A histidine set between a tyrosine and a cysteine is the landmark of the binding site on this target, a DUF7344 domain-containing protein from Natronococcus. The binder that meets it is a 75-residue minibinder. All the structures and binding effects described here come from computation, and none has been measured.

Target sequence: MAPNHDVSDAVDGLHDVCSHRTRRRLLRVLRTRSETTLEDVAAELAEGGDDTQARERARIEVALYHCHLPKMADRDVIEYDSESGRIRTTEATRVAWRLLQAREEAIRSNRDDDR

Starting binder sequence: SNAEDSAQEAALAVLVDRFGPDAVPRATVSVSADRRRRPPVVRARGLVEGYSAVVTVRIEGRTMTIRIYSEPAPQ

Co-folded model of the target and the binder:
């Protein structure tokens, strides 16, 4: 009967992964492919014109490298090789996708009075 | 619950905006957070062209206060 304790710790970790916009956007990218790189993700998430996109890409790359990818890998939500920049999905990625969808649905319900 | 992560991302973004996308090598940037302080402080430090640029972000409730400083590079 110990699985309730282990499940709670795992859910807390997945909630933390899903609590930041950049990590949520990465999770959405991973729904379309099981493997990618830090550079490809940063390019895909960057928006704007020529100069604006290059600057946004660099900001995203640095944040992925120092903050987001290490946190996600520590929770086994991704496999990440910091030397090559390679990112792969894991079984936990599928659970994170379900938590992400549930979180967004709950947020919509709580904001229904923001007409 | 992710205010610290957002502060780290904001600090890194300020460094990139200050020095441009090609001038911020990933290996020379460090990021730290001092959670023992109230309010919490996040600091990102980059080394560019012979000086250190340091960004601090202080989190006070829902407000982030962002400052950037330049220091001569260590010899």
């Amino acid at each position: 009967m110990a699985p309730n304790h282990d499940v709670s710790d795992a859910v807390d970790g997945l909630h933390d992964v899903c609590s930041h916009r950049t990590r949520r956007r990465l999770l959405r990218v991973l729904r379309t492919r099981s493997e990618t790189t830090l550079e490809d993700v940063a390019a895909e998430l960057a928006e704007g014109g020529d100069d604006t996109q290059a600057r946004e890409r660099a900001r995203i790359e640095v944040a992925l490298y120092h903050c987001h990818l290490p946190k996600m890998a520590d929770r086994d939500v991704i496999e990440y090789d910091s030397e090559s920049g390679r990112i792969r999905t894991t079984e936990a990625t599928r659970v994170a996708w379900r938590l992400l969808q549930a979180r967004e649905e709950a947020i919509r319900s709580n904001r229904d009075d923001d007409r | 619950s992710n205010a610290e992560d957002s502060a780290q991302e904001a600090a890194l973004a300020v460094l990139v905006d200050r020095f441009g996308p090609d001038a911020v090598p990933r290996a020379t940037v460090s990021v730290s957070a001092d959670r023992r302080r109230r309010p919490p402080v996040v600091r990102a430090r980059g080394l560019v062209e012979g000086y250190s640029a340091v960004v601090t972000v202080r989190i006070e409730g829902r407000t982030m206060t962002i400052r950037i400083y330049s220091e001569p590079a260590p010899q």

That histidine, target His66, touches Leu12 in the binder's first helix, the backbone of Arg26 in its second helix, and Val29 and Val31 in its first strand. The first helix runs across the site, from target His20 and Arg23 at one end to target Arg59 at the other. Each mutant is compared with the parent sequence, meaning the best design so far.

Q: What does D5S, a change from aspartate to serine early in the binder's first helix, do to the starting design?

A: Predicted affinity decreases. Binder Asp5 forms salt bridges with target Arg23 and Lys71, although it also lies near the like charge of target Asp16. The mutant cannot be placed reliably on the target, so its contacts are unknown. In this parent, the salt bridges may be worth more than the repulsion costs.

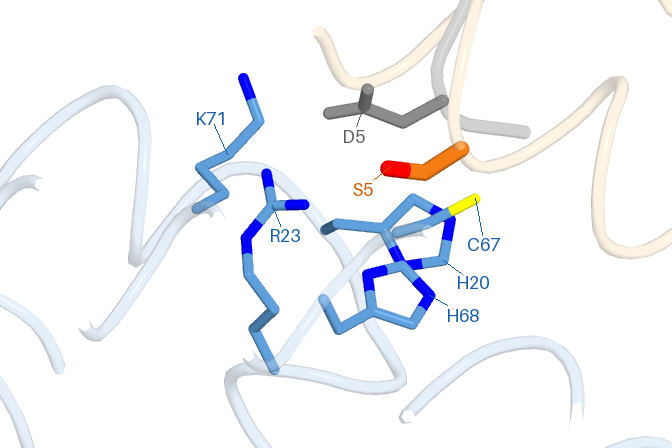
D5S overlaid on the parent's pose near target His20, Arg23 and Lys71, with the old side chain in gray, the new one in orange and target residues in blue. These views use one predicted model apiece and draw its polar contacts as dashes; a bond that most other predictions lack is treated as absent in the text.

Q: How does S6L, one position along the helix, fare?

A: It comes out behind in the prediction. Binder Ser6 hydrogen-bonds to His20, which sits in a target loop. A leucine side chain cannot make that bond, which may be why no dependable binding arrangement emerges.

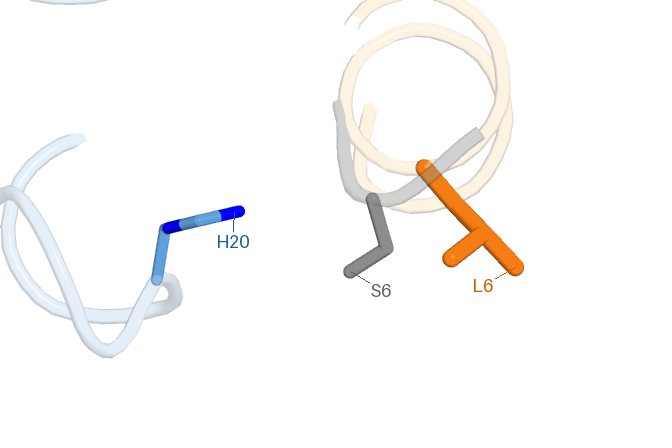
S6L beside target His20.

Q: What happens when N2D puts a negative charge at the start of the first helix?

A: The predicted effect is negative. Binder Asn2 only grazes target Ser19 and His20, yet with aspartate the binder's position becomes uncertain. Such light contacts do not explain the result.

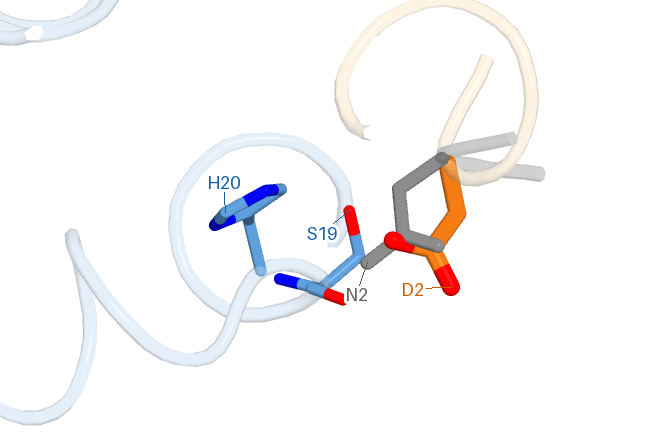
N2D with target Ser19 and His20.

Q: And D5N, which keeps the shape of aspartate but removes its charge?

A: This mutant underperforms in silico and has no well-defined placement. Asparagine can form hydrogen bonds, but it cannot replace the salt bridges to target Arg23 and Lys71. Together with D5S, this suggests that the starting design relies on the charge at binder position 5.

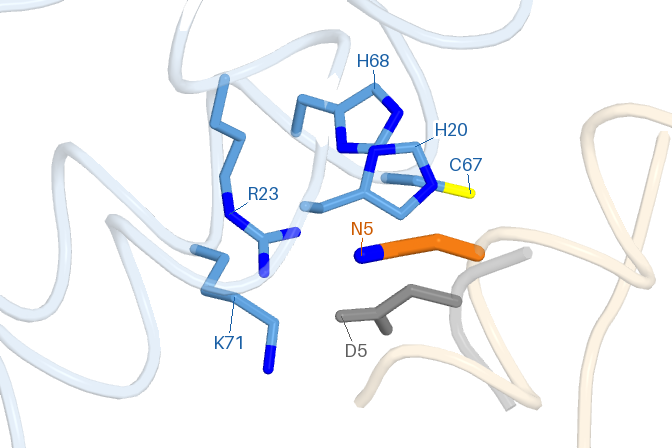
D5N superimposed on the parent's pose, near target His20, Arg23 and Lys71.

Q: N2Q lengthens a side chain by one carbon and keeps it neutral. What follows?

A: Predicted affinity decreases. The faint contact of binder Asn2 with target Ser19 and His20 gives way to a complex too uncertain to interpret. Since both an acid and an amide lose here, charge alone is an unlikely explanation.

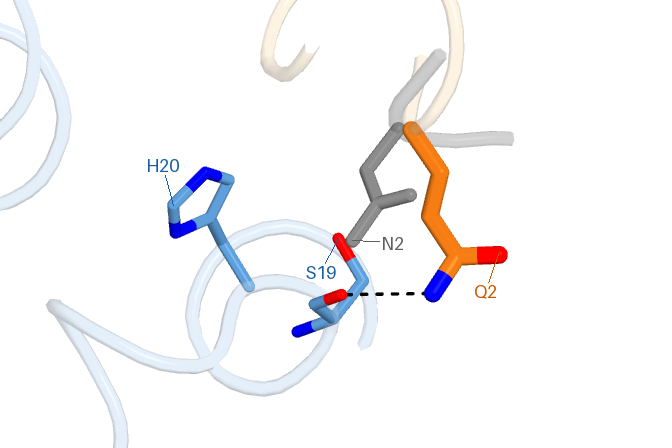
N2Q next to target Ser19 and His20.

Q: What is the effect of E9K, a charge reversal in the middle of the first helix?

A: The mutant comes out behind in the prediction. Binder Glu9 hydrogen-bonds to target His20 and Thr22 and rests against Ala63. Lysine donates hydrogen bonds where glutamate accepts them, so it probably suits this polar patch poorly, though there is no trustworthy model of the mutant complex to confirm that.

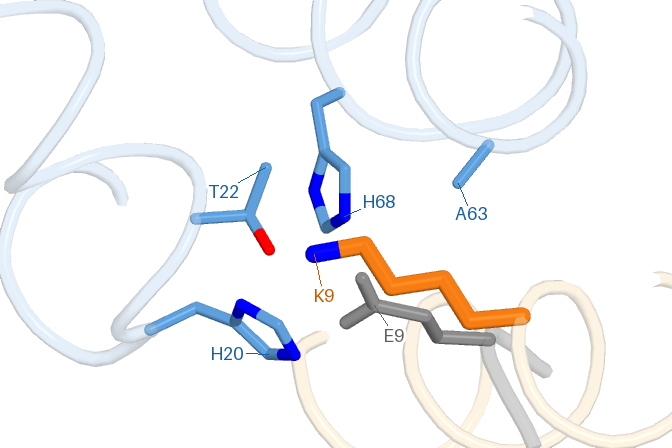
E9K laid onto the parent's pose among target His20, Thr22, Ala63 and His68.

Q: How does D17W, which places a large aromatic ring late in the first helix, compare?

A: It underperforms in silico. Binder Asp17 forms a salt bridge with target Arg59. Tryptophan can in principle stack against arginine, but no convincing bound arrangement appears, and the lost charge pair is a plausible cause. The starting design remains the parent sequence.

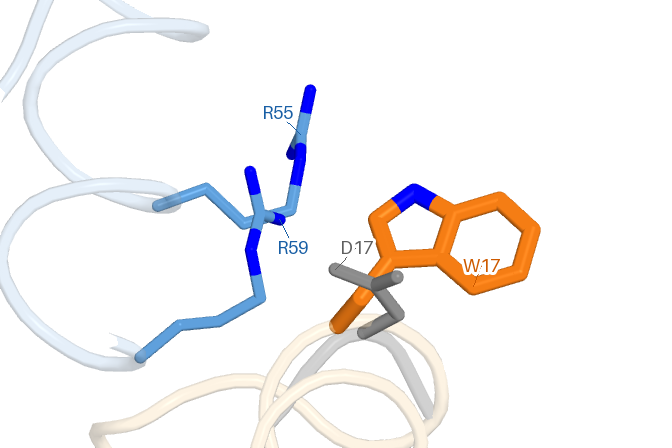
D17W overlaid on the parent's pose, with target Arg55 and Arg59.

Q: What does P25L do in the binder's second helix?

A: Predicted affinity increases, and this mutant becomes the parent sequence. Binder Pro25 has no lasting contact with the target, whereas Leu25 lies against target Glu61, Val62 and Tyr65. The longer hydrophobic side chain probably helps by covering the valine and the aromatic ring.

The binder also shifts. Its Val16 and Val24 now meet target Val62, and its Pro21 moves from target Arg55 to Ala58. In exchange, binder Val16 leaves target Arg59, and binder Arg26 loses its salt bridge to target Glu39.

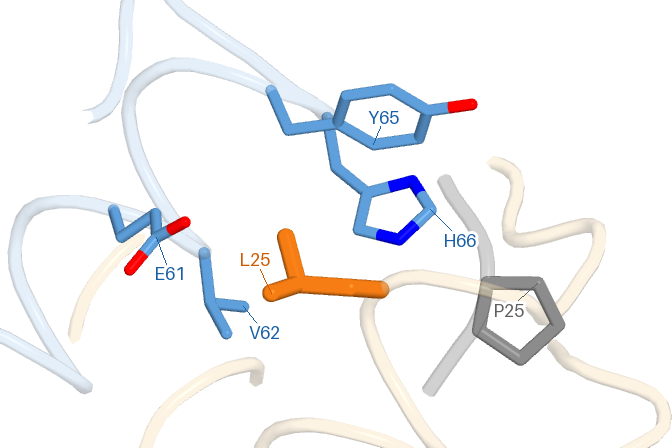
P25L with target Glu61, Val62, Tyr65 and His66, the old binder laid onto the new pose.

Q: With Leu25 in the binder, what does D5S do?

A: It comes out far ahead in the prediction and is carried forward. In this parent, binder Asp5 leans on target His20 and pairs with Arg23, without the Lys71 bridge seen at the start. Ser5 keeps the His20 contact and hydrogen-bonds to Arg23, while binder Ser6 regains a hydrogen bond to target His20.

The same mutation thus has opposite outcomes in two backgrounds. One reading is that, once Leu25 anchors the shifted binder, the charge is dispensable and a small neutral side chain fits better.

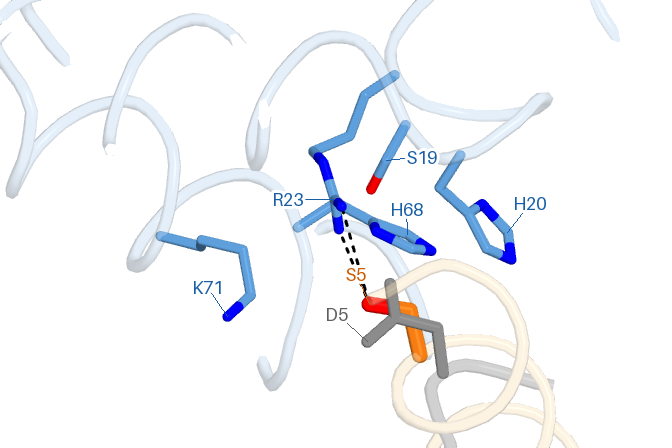
D5S in the Leu25 background, near target Ser19, His20 and Arg23.

Q: What about D17V, which trades an acid in the first helix for a small branched hydrophobe?

A: Predicted affinity decreases sharply. The salt bridge from binder Asp17 to target Arg59 disappears, and Val17 makes no persistent contact in its place. Hydrophobic residues both large and small have now lost here, which points to the charge as the useful feature.

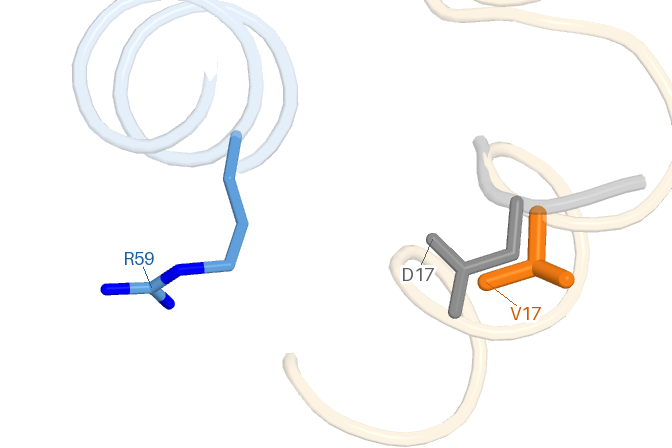
D17V beside target Arg59.

Q: How does the design respond to S5Q, a longer polar side chain that is still neutral?

A: The predicted effect is strongly negative. Like serine, binder Gln5 touches target His20 and hydrogen-bonds to Arg23, and it adds hydrogen bonds with Ser19 and, through backbone atoms, with His20. Its neighbours lose out, however. Binder Ser1 gives up a backbone hydrogen bond to target Asp16, binder Ser6 its bond to target His20, and binder Glu9 its contact with target Ala63. Glutamine appears to make its own bonds at the expense of the surrounding fit.

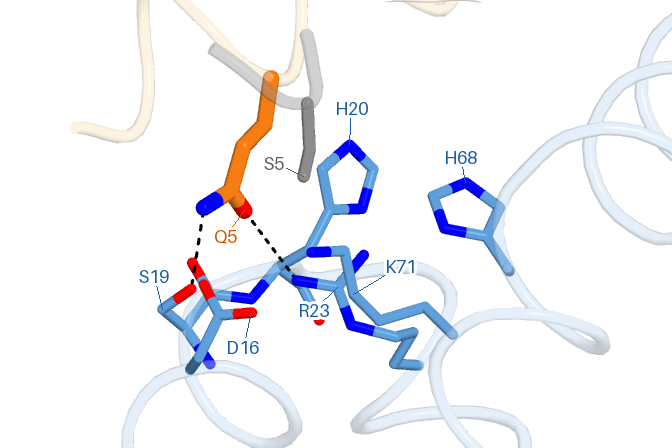
S5Q among target Asp16, Ser19, His20 and Arg23.

Q: What comes of Y69Q, in the binder's fourth strand?

A: Predicted affinity is essentially unchanged. Neither tyrosine nor glutamine has a stable contact with the target from this position, and the parent sequence keeps Tyr69.

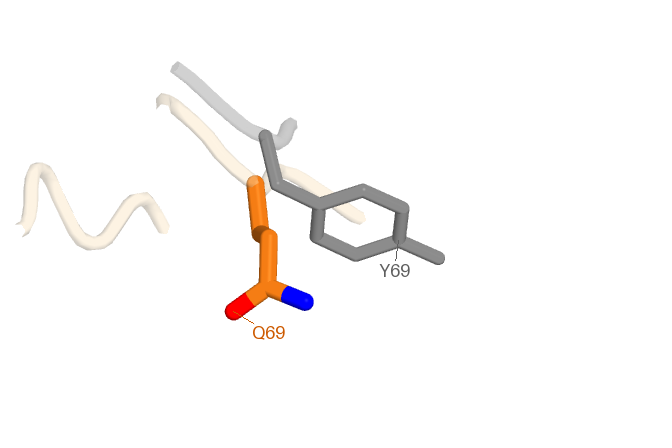
Y69Q, with no target residue close enough to be drawn.

Q: P21R brings a long, positively charged side chain to the second helix. How does it fare?

A: It outperforms the parent sequence in silico and takes its place. Binder Pro21 touches only target Ala58. Arg21 keeps that contact, lies along target Glu61 and forms salt bridges with both Glu39 and Glu61, and this match to an acidic patch is the likely source of the gain. Elsewhere, binder Ala13 settles against target Arg59, while binder Glu9 and Leu25 lose touch with target Ala63 and Glu61, respectively.

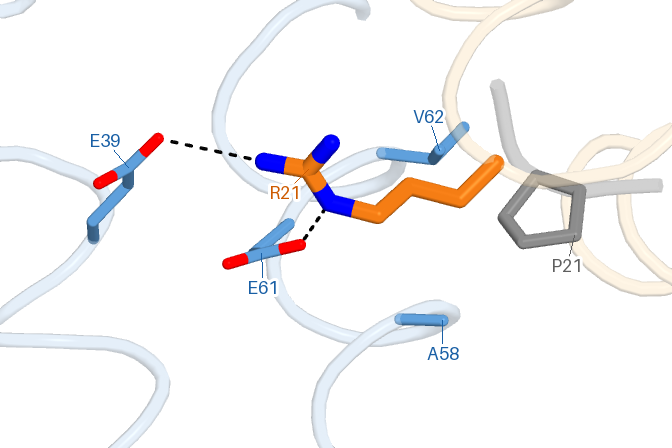
P21R with target Glu39, Ala58, Glu61 and Val62.

Q: What does R58K, an exchange of basic residues in the binder's third strand, do?

A: The mutant comes out about level in the prediction and is not kept. Neither side chain engages the target in any sustained way, which is consistent with the neutral result.

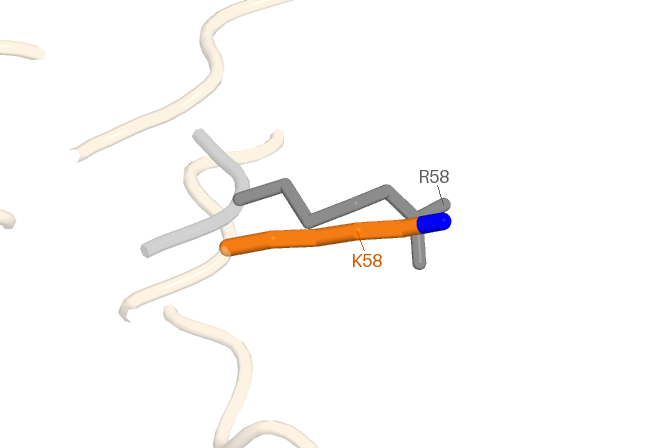
R58K, with no target residue within drawing range.

Q: With Arg21 in the binder, what happens if S5D restores the original aspartate?

A: Predicted affinity decreases. Binder Asp5 still touches target His20 and turns the hydrogen bond with Arg23 into a salt bridge. It also brings a negative charge close to target Asp16, and binder Ser1 loses its backbone hydrogen bond to that residue. In this background, those costs seem to outweigh the salt bridge, and Ser5 stays.

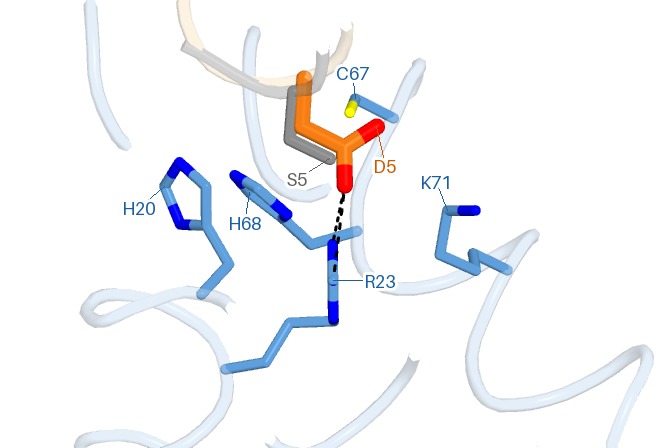
S5D near target His20, Arg23 and Lys71.

Q: How does Q8L, a polar-to-hydrophobic mutation in the first helix, turn out?

A: It underperforms in silico. Binder Gln8 and Leu8 both sit against target Cys67, and the mutant even adds contacts from binder Asn2 to target Ser19 and from binder Glu9 to target Ala63. The contacts do not account for the loss.

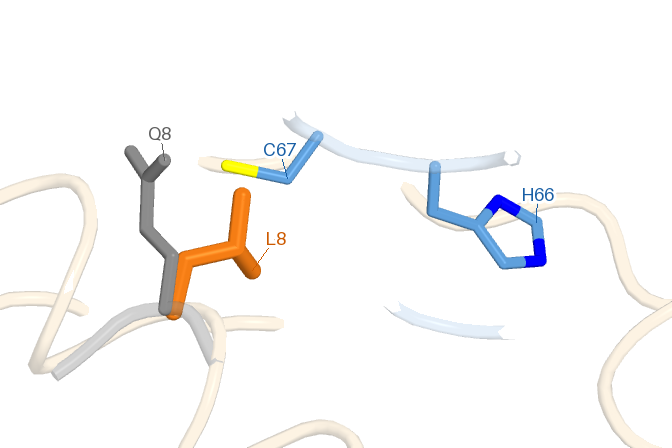
Q8L beside target His66 and Cys67.

The best design overall is D5S+P21R+P25L. It comes out far ahead of the starting design in the prediction, and its interface is modelled with confidence.

Final binder sequence: SNAESSAQEAALAVLVDRFGRDAVLRATVSVSADRRRRPPVVRARGLVEGYSAVVTVRIEGRTMTIRIYSEPAPQ

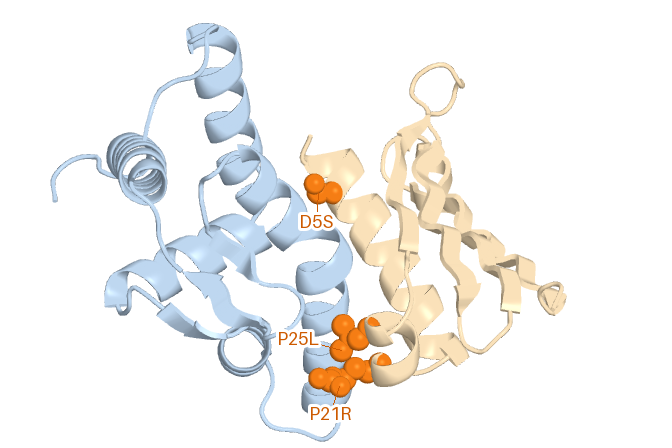
The whole final complex, with the target in pale blue, the binder in pale orange and the side chains of D5S+P21R+P25L as orange spheres.

The predictions favor a binder with a hydrophobic centre over target Val62, Tyr65 and His66. Binder Leu12, Val16, Val24, Leu25 and Val29 supply it, although only Leu25 is tested by mutation. Around that centre they favor complementary charges, with an acid at binder position 17 for target Arg59 and an arginine at position 21 for target Glu39 and Glu61.

Near target His20, Thr22 and Arg23, the preference is for closely fitting polar residues: binder Ser6, Glu9 and, provided Leu25 is present, a small neutral serine at position 5. Binder Asn2 and Gln8 are also preferred to the replacements tried, for reasons that remain unclear. The predictions argue against hydrophobic replacements at binder positions 6, 8 and 17, against lysine at position 9, and against glutamine or aspartate at position 5 once Leu25 is in place.